# Reshaping a minibinder against Fumarase D

Our target is Fumarase D from Morganellaceae, and the sequence we work with may represent just one domain of the protein. The site is a mostly helical surface with a hydrophobic middle, bordered by a loop and several charged side chains.

Here is the target: MNLDDEKVVKVVMEVGSAVFRLLDNTDTITKEMIIDELERYRKEVTNTLHKGALRDAAQVVRSMGKIG

And here is the starting design, an 89-residue minibinder: PENLIGATDEEMEEVVKSTLRKMKKAKKIAKKSSPELISILALATLGVIIASVRIAQSPEYTPIARKLRRGLAKVLRIDYREVEALLSQ

Predicted starting complex, target first:
Amino acid sequence: MNLDDEKVVKVVMEVGSAVFRLLDNTDTITKEMIIDELERYRKEVTNTLHKGALRDAAQVVRSMGKIG
Amino acid sequence: PENLIGATDEEMEEVVKSTLRKMKKAKKIAKKSSPELISILALATLGVIIASVRIAQSPEYTPIARKLRRGLAKVLRIDYREVEALLSQ
């Protein structure tokens, strides 16, 4: 697996983790809730690579569902 | 600091149950969601599957890895042998 593939995998795993953290406390989810949770968690983590993966994950979620 | 190394059987069972419950919950939400949100939930489910596969590939043959493989196969309607084949990639 390439290093670029590993970065993508970590981003996808962060999206999964954020959604599942939200599901602990709610039965409803919106795109904005997922973005907010990713950004909230990013503030809590200290590792620079982890923070970058969370930023990228939020951006992936923002870009999904764009018209066009 | 708590982690999965040294987790009791009870702690492992709760992690598996919680993960499976949330996968079912996500599936229910997706059925009533916009195409946009469905795509996001599908990506999230993929992320959880990948994390579960990595746990299953742990050289530490842990009980949680086995239970997670079986639980994922049931929820996704995939034979556990197919899960092992995916892990061999």

Every structure and outcome we discuss is computed, and none comes from measuring binding.

Let's get our bearings. The binder's first helix lies against target F20 and L23 and makes salt bridges to target D24 and D27. Its second helix runs from target K31 and M64, across V12 and M13, to E6. We make each trial on the running best and judge it against that design.

## Trial 1: R21K

We begin with R21K, and the modelled interaction is essentially unchanged. Neither arginine nor lysine makes steady contact with the target from this spot in the first helix, and the positive charge is preserved. We keep the starting design.

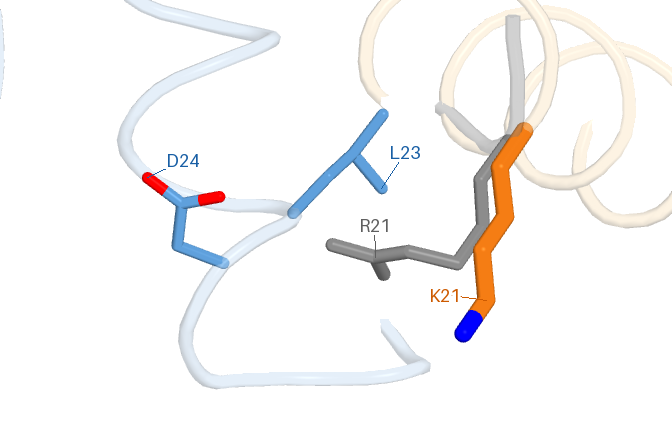
R21K is shown near target L23 and D24, with the old side chain gray, the new one orange and target residues blue. In every panel, a dashed line is a polar contact in that particular model; the discussion ignores those that don't recur across predictions.

## Trial 2: S39R+V75K

S39R+V75K gives a predicted gain. In the second helix, binder S39 only grazes target M64, whereas the longer arginine hydrogen-bonds to its backbone. Binder position 75, in the third helix, has no steady target contact before or after. The new bond is a tempting explanation, but we cannot separate the two changes. Both go into the running best.

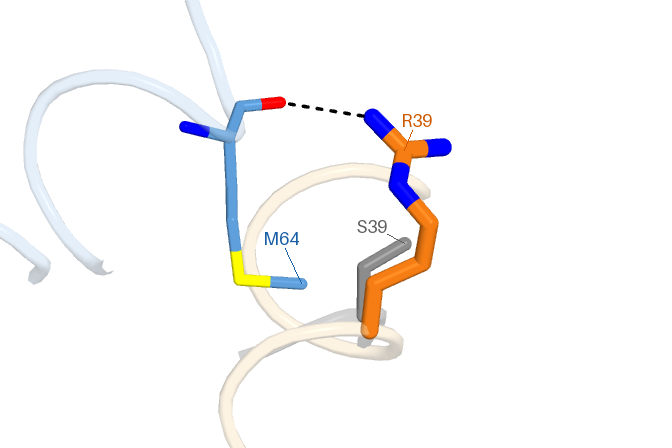
S39R is shown beside target M64.

## Trial 3: G71K

With G71K, the prediction stays about level. This adds a long, charged side chain to the third helix, but the lysine, like the glycine, finds no lasting partner on the target. Glycine stays.

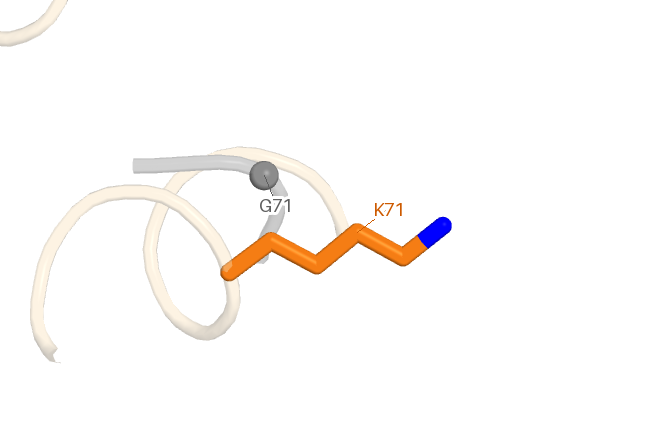
G71K is shown with the old binder laid onto the new pose and no target residue close enough to draw.

## Trial 4: L46Q

L46Q brings neither a clear predicted gain nor a loss. Leucine in the second helix rests against target V12, while the polar glutamine hardly touches it. The hydrogen bond from binder R39 to target M64 also disappears, which suggests that neither contact is essential. We keep L46.

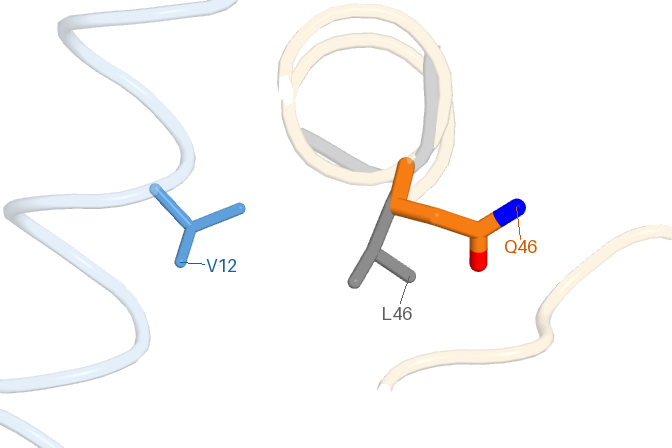
L46Q is shown beside target V12.

## Trial 5: A26V

A26V makes the modelled interaction much stronger. Alanine in the first helix only brushes target L23, but valine packs against target F20. Around it, binder T19 now meets F20 too, binder K22 hydrogen-bonds to the F20 backbone, and binder I29 reaches target T28. Binder K25 gives up its hydrogen bond to target T26 and its packing against D27.

Why might two extra methyl groups matter so much? They plausibly fill space beside the aromatic ring and help the helix settle. V26 joins R39 and K75 in the running best.

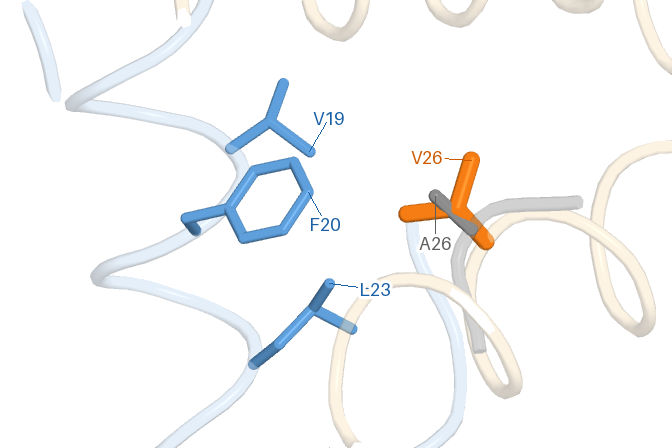
A26V is shown among target V19, F20 and L23.

## Trial 6: M23Q+L37A

M23Q+L37A produces a large predicted loss. In the running best, binder M23 lies against target F20, and binder L37, in the second helix, against T30 of the target's loop. Making one polar and shortening the other may weaken both patches, but the variant cannot be placed reliably, so we have no new contacts to inspect. We take neither change.

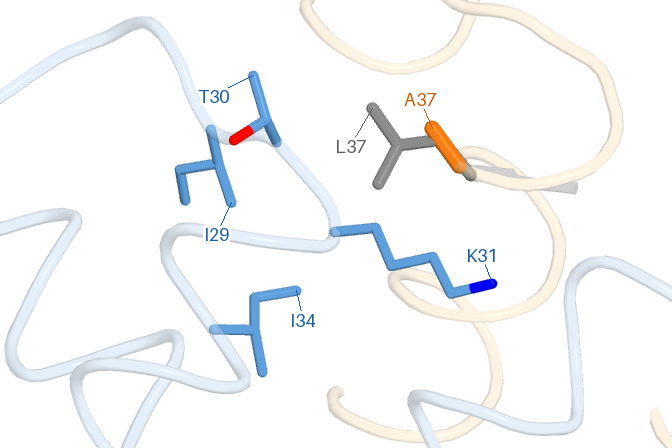
L37A is shown with target I29, T30, K31 and I34.

## Trial 7: L37H

With L37H, the modelled interaction gets much weaker. Leucine's contact with target T30 gives way to an uncertain pose. Here position 37 is isolated, and we can infer that a flat, polar ring substitutes poorly for leucine beside this loop. L37 stays.

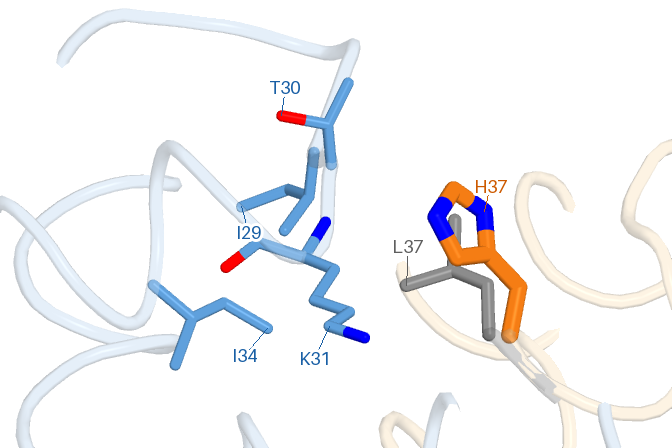
L37H is shown with target I29, T30, K31 and I34.

## Trial 8: L37H+I40M

For L37H+I40M, we see a large predicted loss. Histidine trades packing against target T30 for a hydrogen bond to the backbone of target I29. One turn along, methionine keeps isoleucine's contacts with target K31 and V61 but exchanges M64 for I34. Binder M23 also leaves target F20. A new hydrogen bond apparently cannot make up for the disturbed packing, and we discard the pair.

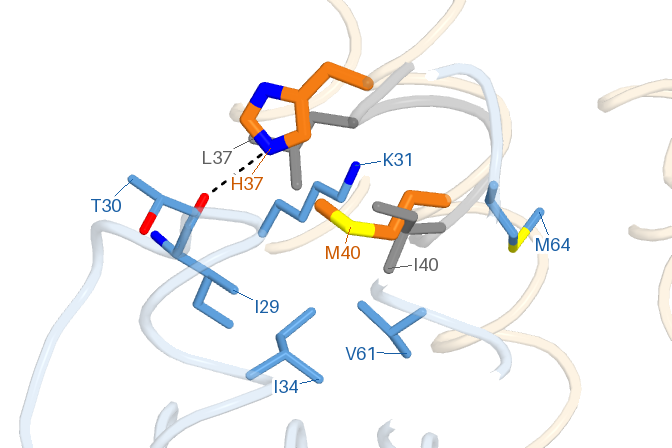
L37H+I40M is shown among target I29, T30, K31, I34, V61 and M64.

## Trial 9: I40F

I40F weakens the modelled interaction sharply. Binder I40 nestles among target K31, V61 and M64, and with phenylalanine no dependable arrangement emerges. The likely reading is that a rigid ring is too bulky for this space, however hydrophobic it is. We keep isoleucine.

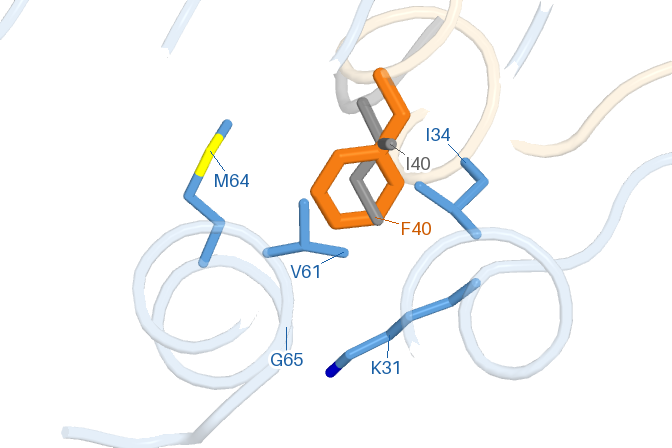
I40F is shown among target K31, I34, V61, M64 and G65.

## Trial 10: R54N

R54N gives a large predicted loss. Far along the second helix, arginine forms a salt bridge with target E6 and lies against M13. The short, neutral asparagine loses the bridge and only skims M13.

Notice how far the effect travels. Binder M23 and V26 leave target F20, while binder R69, Y80 and V83 pick up target V9 or V8, suggesting that the whole binder shifts. R54 stays.

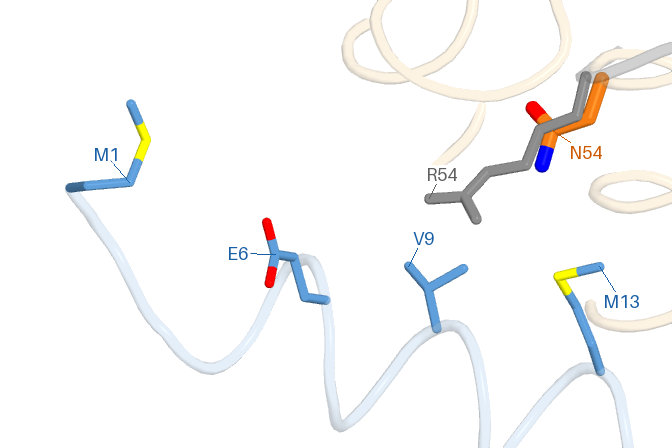
R54N is shown with target M1, E6, V9 and M13.

## Trial 11: R54K

R54K leaves the modelled interaction about as strong as before. Lysine still lies against target M13, although the salt bridge to E6 is absent. So that particular bridge looks dispensable, and a long, positive side chain near the glutamate may be enough. The running best retains arginine.

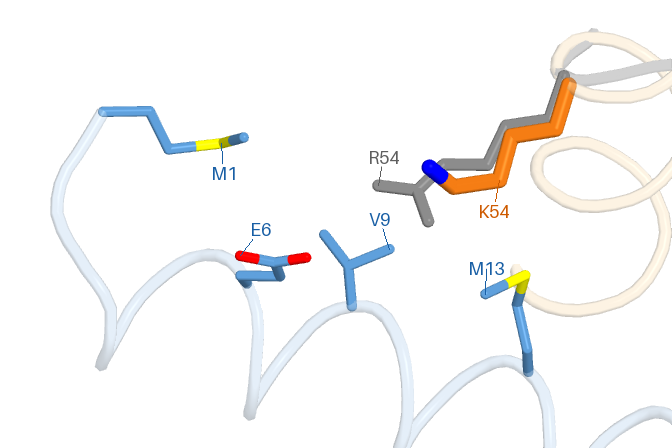
R54K is shown with target M1, E6, V9 and M13.

## Trial 12: E36R+L37V

Under E36R+L37V, the modelled interaction becomes far weaker. Binder E36 pairs with target K31, but arginine loses that salt bridge and keeps only the contact with target G65. The shorter valine leaves target T30 and scarcely reaches I29 and K31. Binder K25 regains its earlier loop contacts, while binder T19 and M23 lose target F20. Charge reversal, poorer packing or both could be responsible, and neither change is kept.

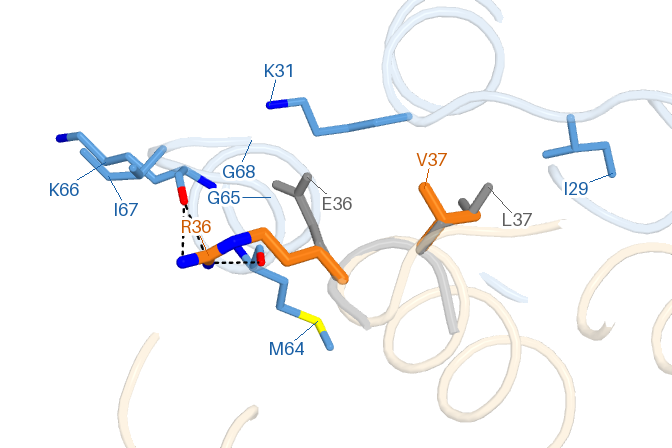
E36R+L37V is shown with target I29, K31 and M64 through G68.

## Trial 13: E2T+R54W

E2T+R54W comes out as a large predicted loss. Binder position 2, in a loop, has no steady target contact either way. Tryptophan keeps arginine's contact with target M13 but offers E6 no positive charge. Elsewhere, binder V26 leaves target F20, and binder E84 approaches the similarly negative target D5. We may suspect position 54, though this pair does not isolate it. We drop both.

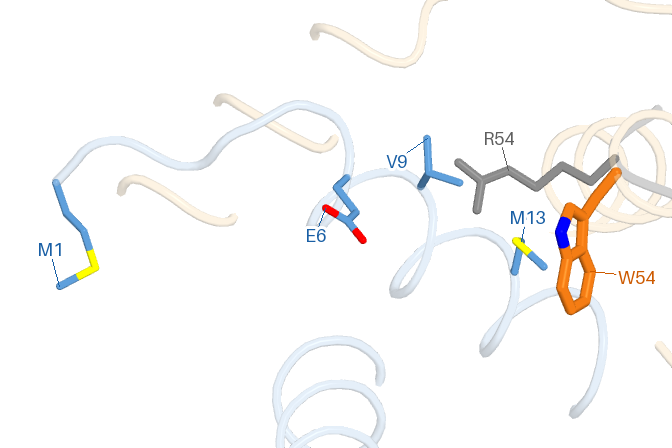
R54W is shown with target M1, E6, V9 and M13.

## Trial 14: R39F

R39F makes little predicted difference. In the current running best, binder R39 only grazes target M64. Phenylalanine packs against that methionine, but binder L43 loses its contacts with target V15 and M64. One hydrophobic contact seems to come at the expense of others, so we stay with R39.

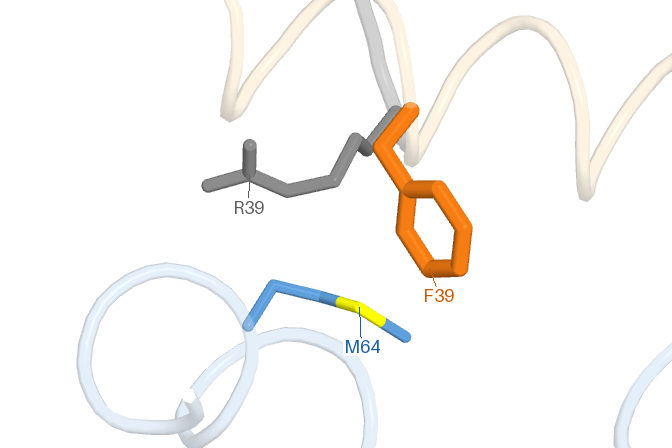
R39F is shown beside target M64.

## Trial 15: E2Y

After E2Y, the modelled interaction holds roughly steady. Neither glutamate nor tyrosine engages the target consistently from this loop, so the ring appears to have nothing to contribute. E2 remains.

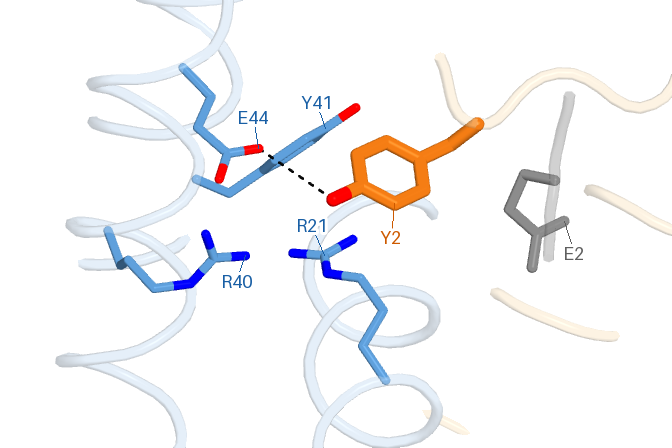
E2Y is shown with target R21, R40, Y41 and E44, with the old binder laid onto the new pose.

## Trial 16: T19I+R54Q

T19I+R54Q leads to a large predicted loss. Isoleucine touches target F20 as threonine does, and glutamine retains target M13 but lacks the salt bridge to E6. Binder K22, V26 and I29 lose their packing against target D24, F20 and T28, respectively. This fits a preference for positive charge at position 54, although T19I may contribute. The running best stands.

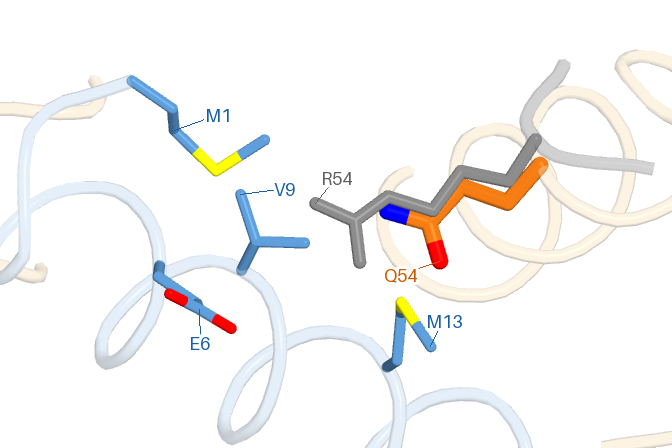
R54Q is shown with target M1, E6, V9 and M13.

## Trial 17: K22Q+E36F

K22Q+E36F makes the modelled interaction much weaker. Binder K22 normally lies along target F20 and L23, hydrogen-bonds to the F20 backbone and pairs with D24, while binder E36 pairs with target K31. With both binder charges removed, there is no trustworthy pose. Losing these salt bridges is a plausible cause, but we cannot apportion the effect. Both original residues stay.

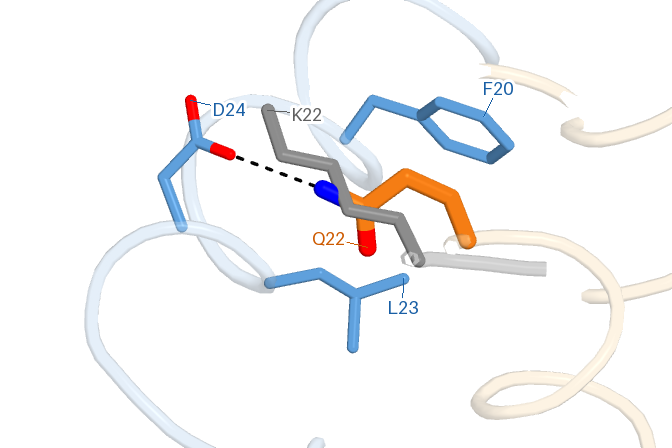
K22Q is shown with target F20, L23 and D24.

## Trial 18: V26M+R54L

From V26M+R54L we get a large predicted loss. Methionine contacts target V19 in place of valine's F20, and leucine keeps target M13 without pairing with E6. Binder L41 gains target V19, but binder K22 loses its hydrogen bond to target F20. Either change could unsettle the fit, and we carry neither forward.

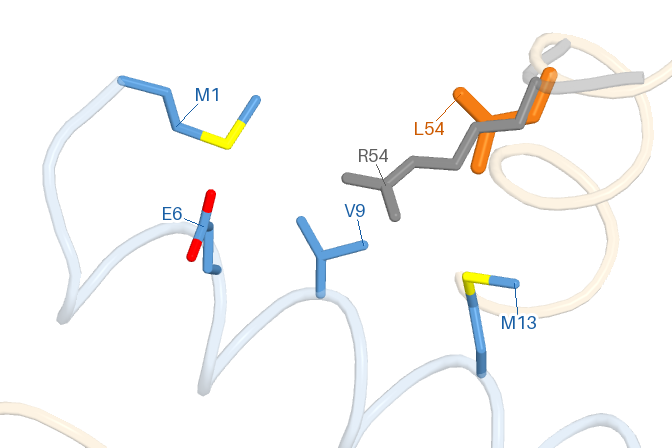
R54L is shown with target M1, E6, V9 and M13.

## Trial 19: G47F

With G47F, the modelled interaction gets far weaker. Glycine in the second helix lightly touches target V12 and M13, whereas phenylalanine spreads over V12, M13, G16, S17 and F20. Yet binder K22, V26 and I29 lose their packing against target D24, F20 and T28. The ring may act as a wedge, gaining contacts of its own while displacing the first helix. We keep glycine.

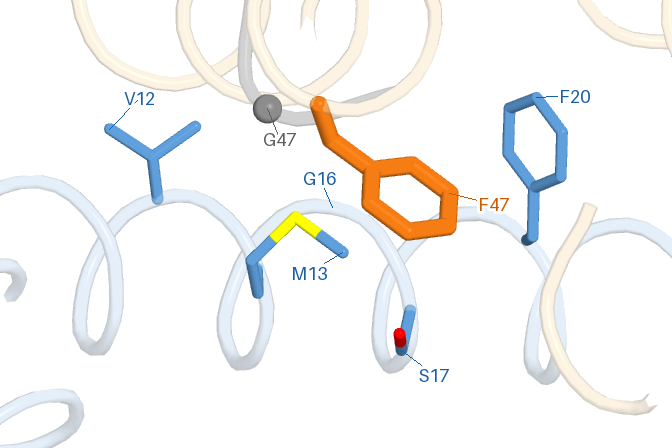
G47F is shown among target V12, M13, G16, S17 and F20.

## The overall best design

Our best design carries A26V+S39R+V75K. It shows a large predicted gain over the start, and its interface is modelled with confidence.

Here is its sequence: PENLIGATDEEMEEVVKSTLRKMKKVKKIAKKSSPELIRILALATLGVIIASVRIAQSPEYTPIARKLRRGLAKKLRIDYREVEALLSQ

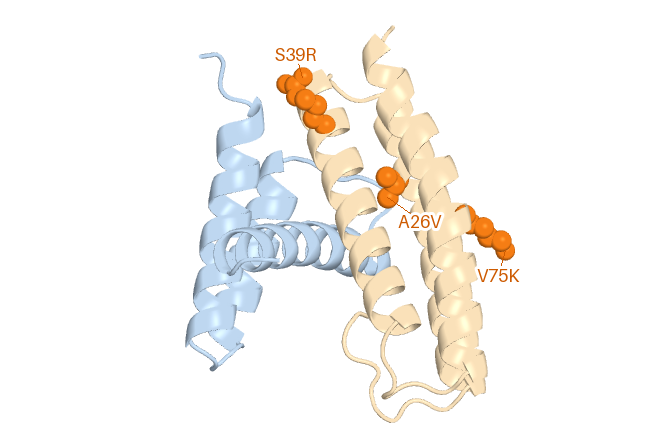
The final complex has the target in pale blue and the binder in pale orange, with the side chains changed by A26V+S39R+V75K as orange spheres.

## What this target wants from a binder

On the binder's first helix, the predictions favor close packing around target F20, supplied by T19, K22, M23 and V26. A compact, branched valine at position 26 is our clearest lesson, because it is the only change that gives a predicted gain when tried alone.

On the second helix, they favor aliphatic side chains that fit: L37 beside the target's loop, and I40 among target K31, V61 and M64. Binder L43, A44, V48, I50 and A51 continue that hydrophobic face, though no trial varies them. Glycine at 47 probably lets the helix lie close.

At the edges, the predictions favor complementary charge, most clearly a long, positive arginine or lysine at binder position 54, near target E6 and M13. Binder K22 opposite target D24 and binder E36 opposite target K31 also look worth preserving, though that evidence comes only from paired changes.

Binder positions 2, 21, 39, 46 and 71 tolerate the single changes tried, without predicted benefit. What the predictions tell us to avoid is a bulky ring at 40 or 47, histidine at 37 and a neutral side chain at 54, along with any new contact that costs the first helix its fit around target F20.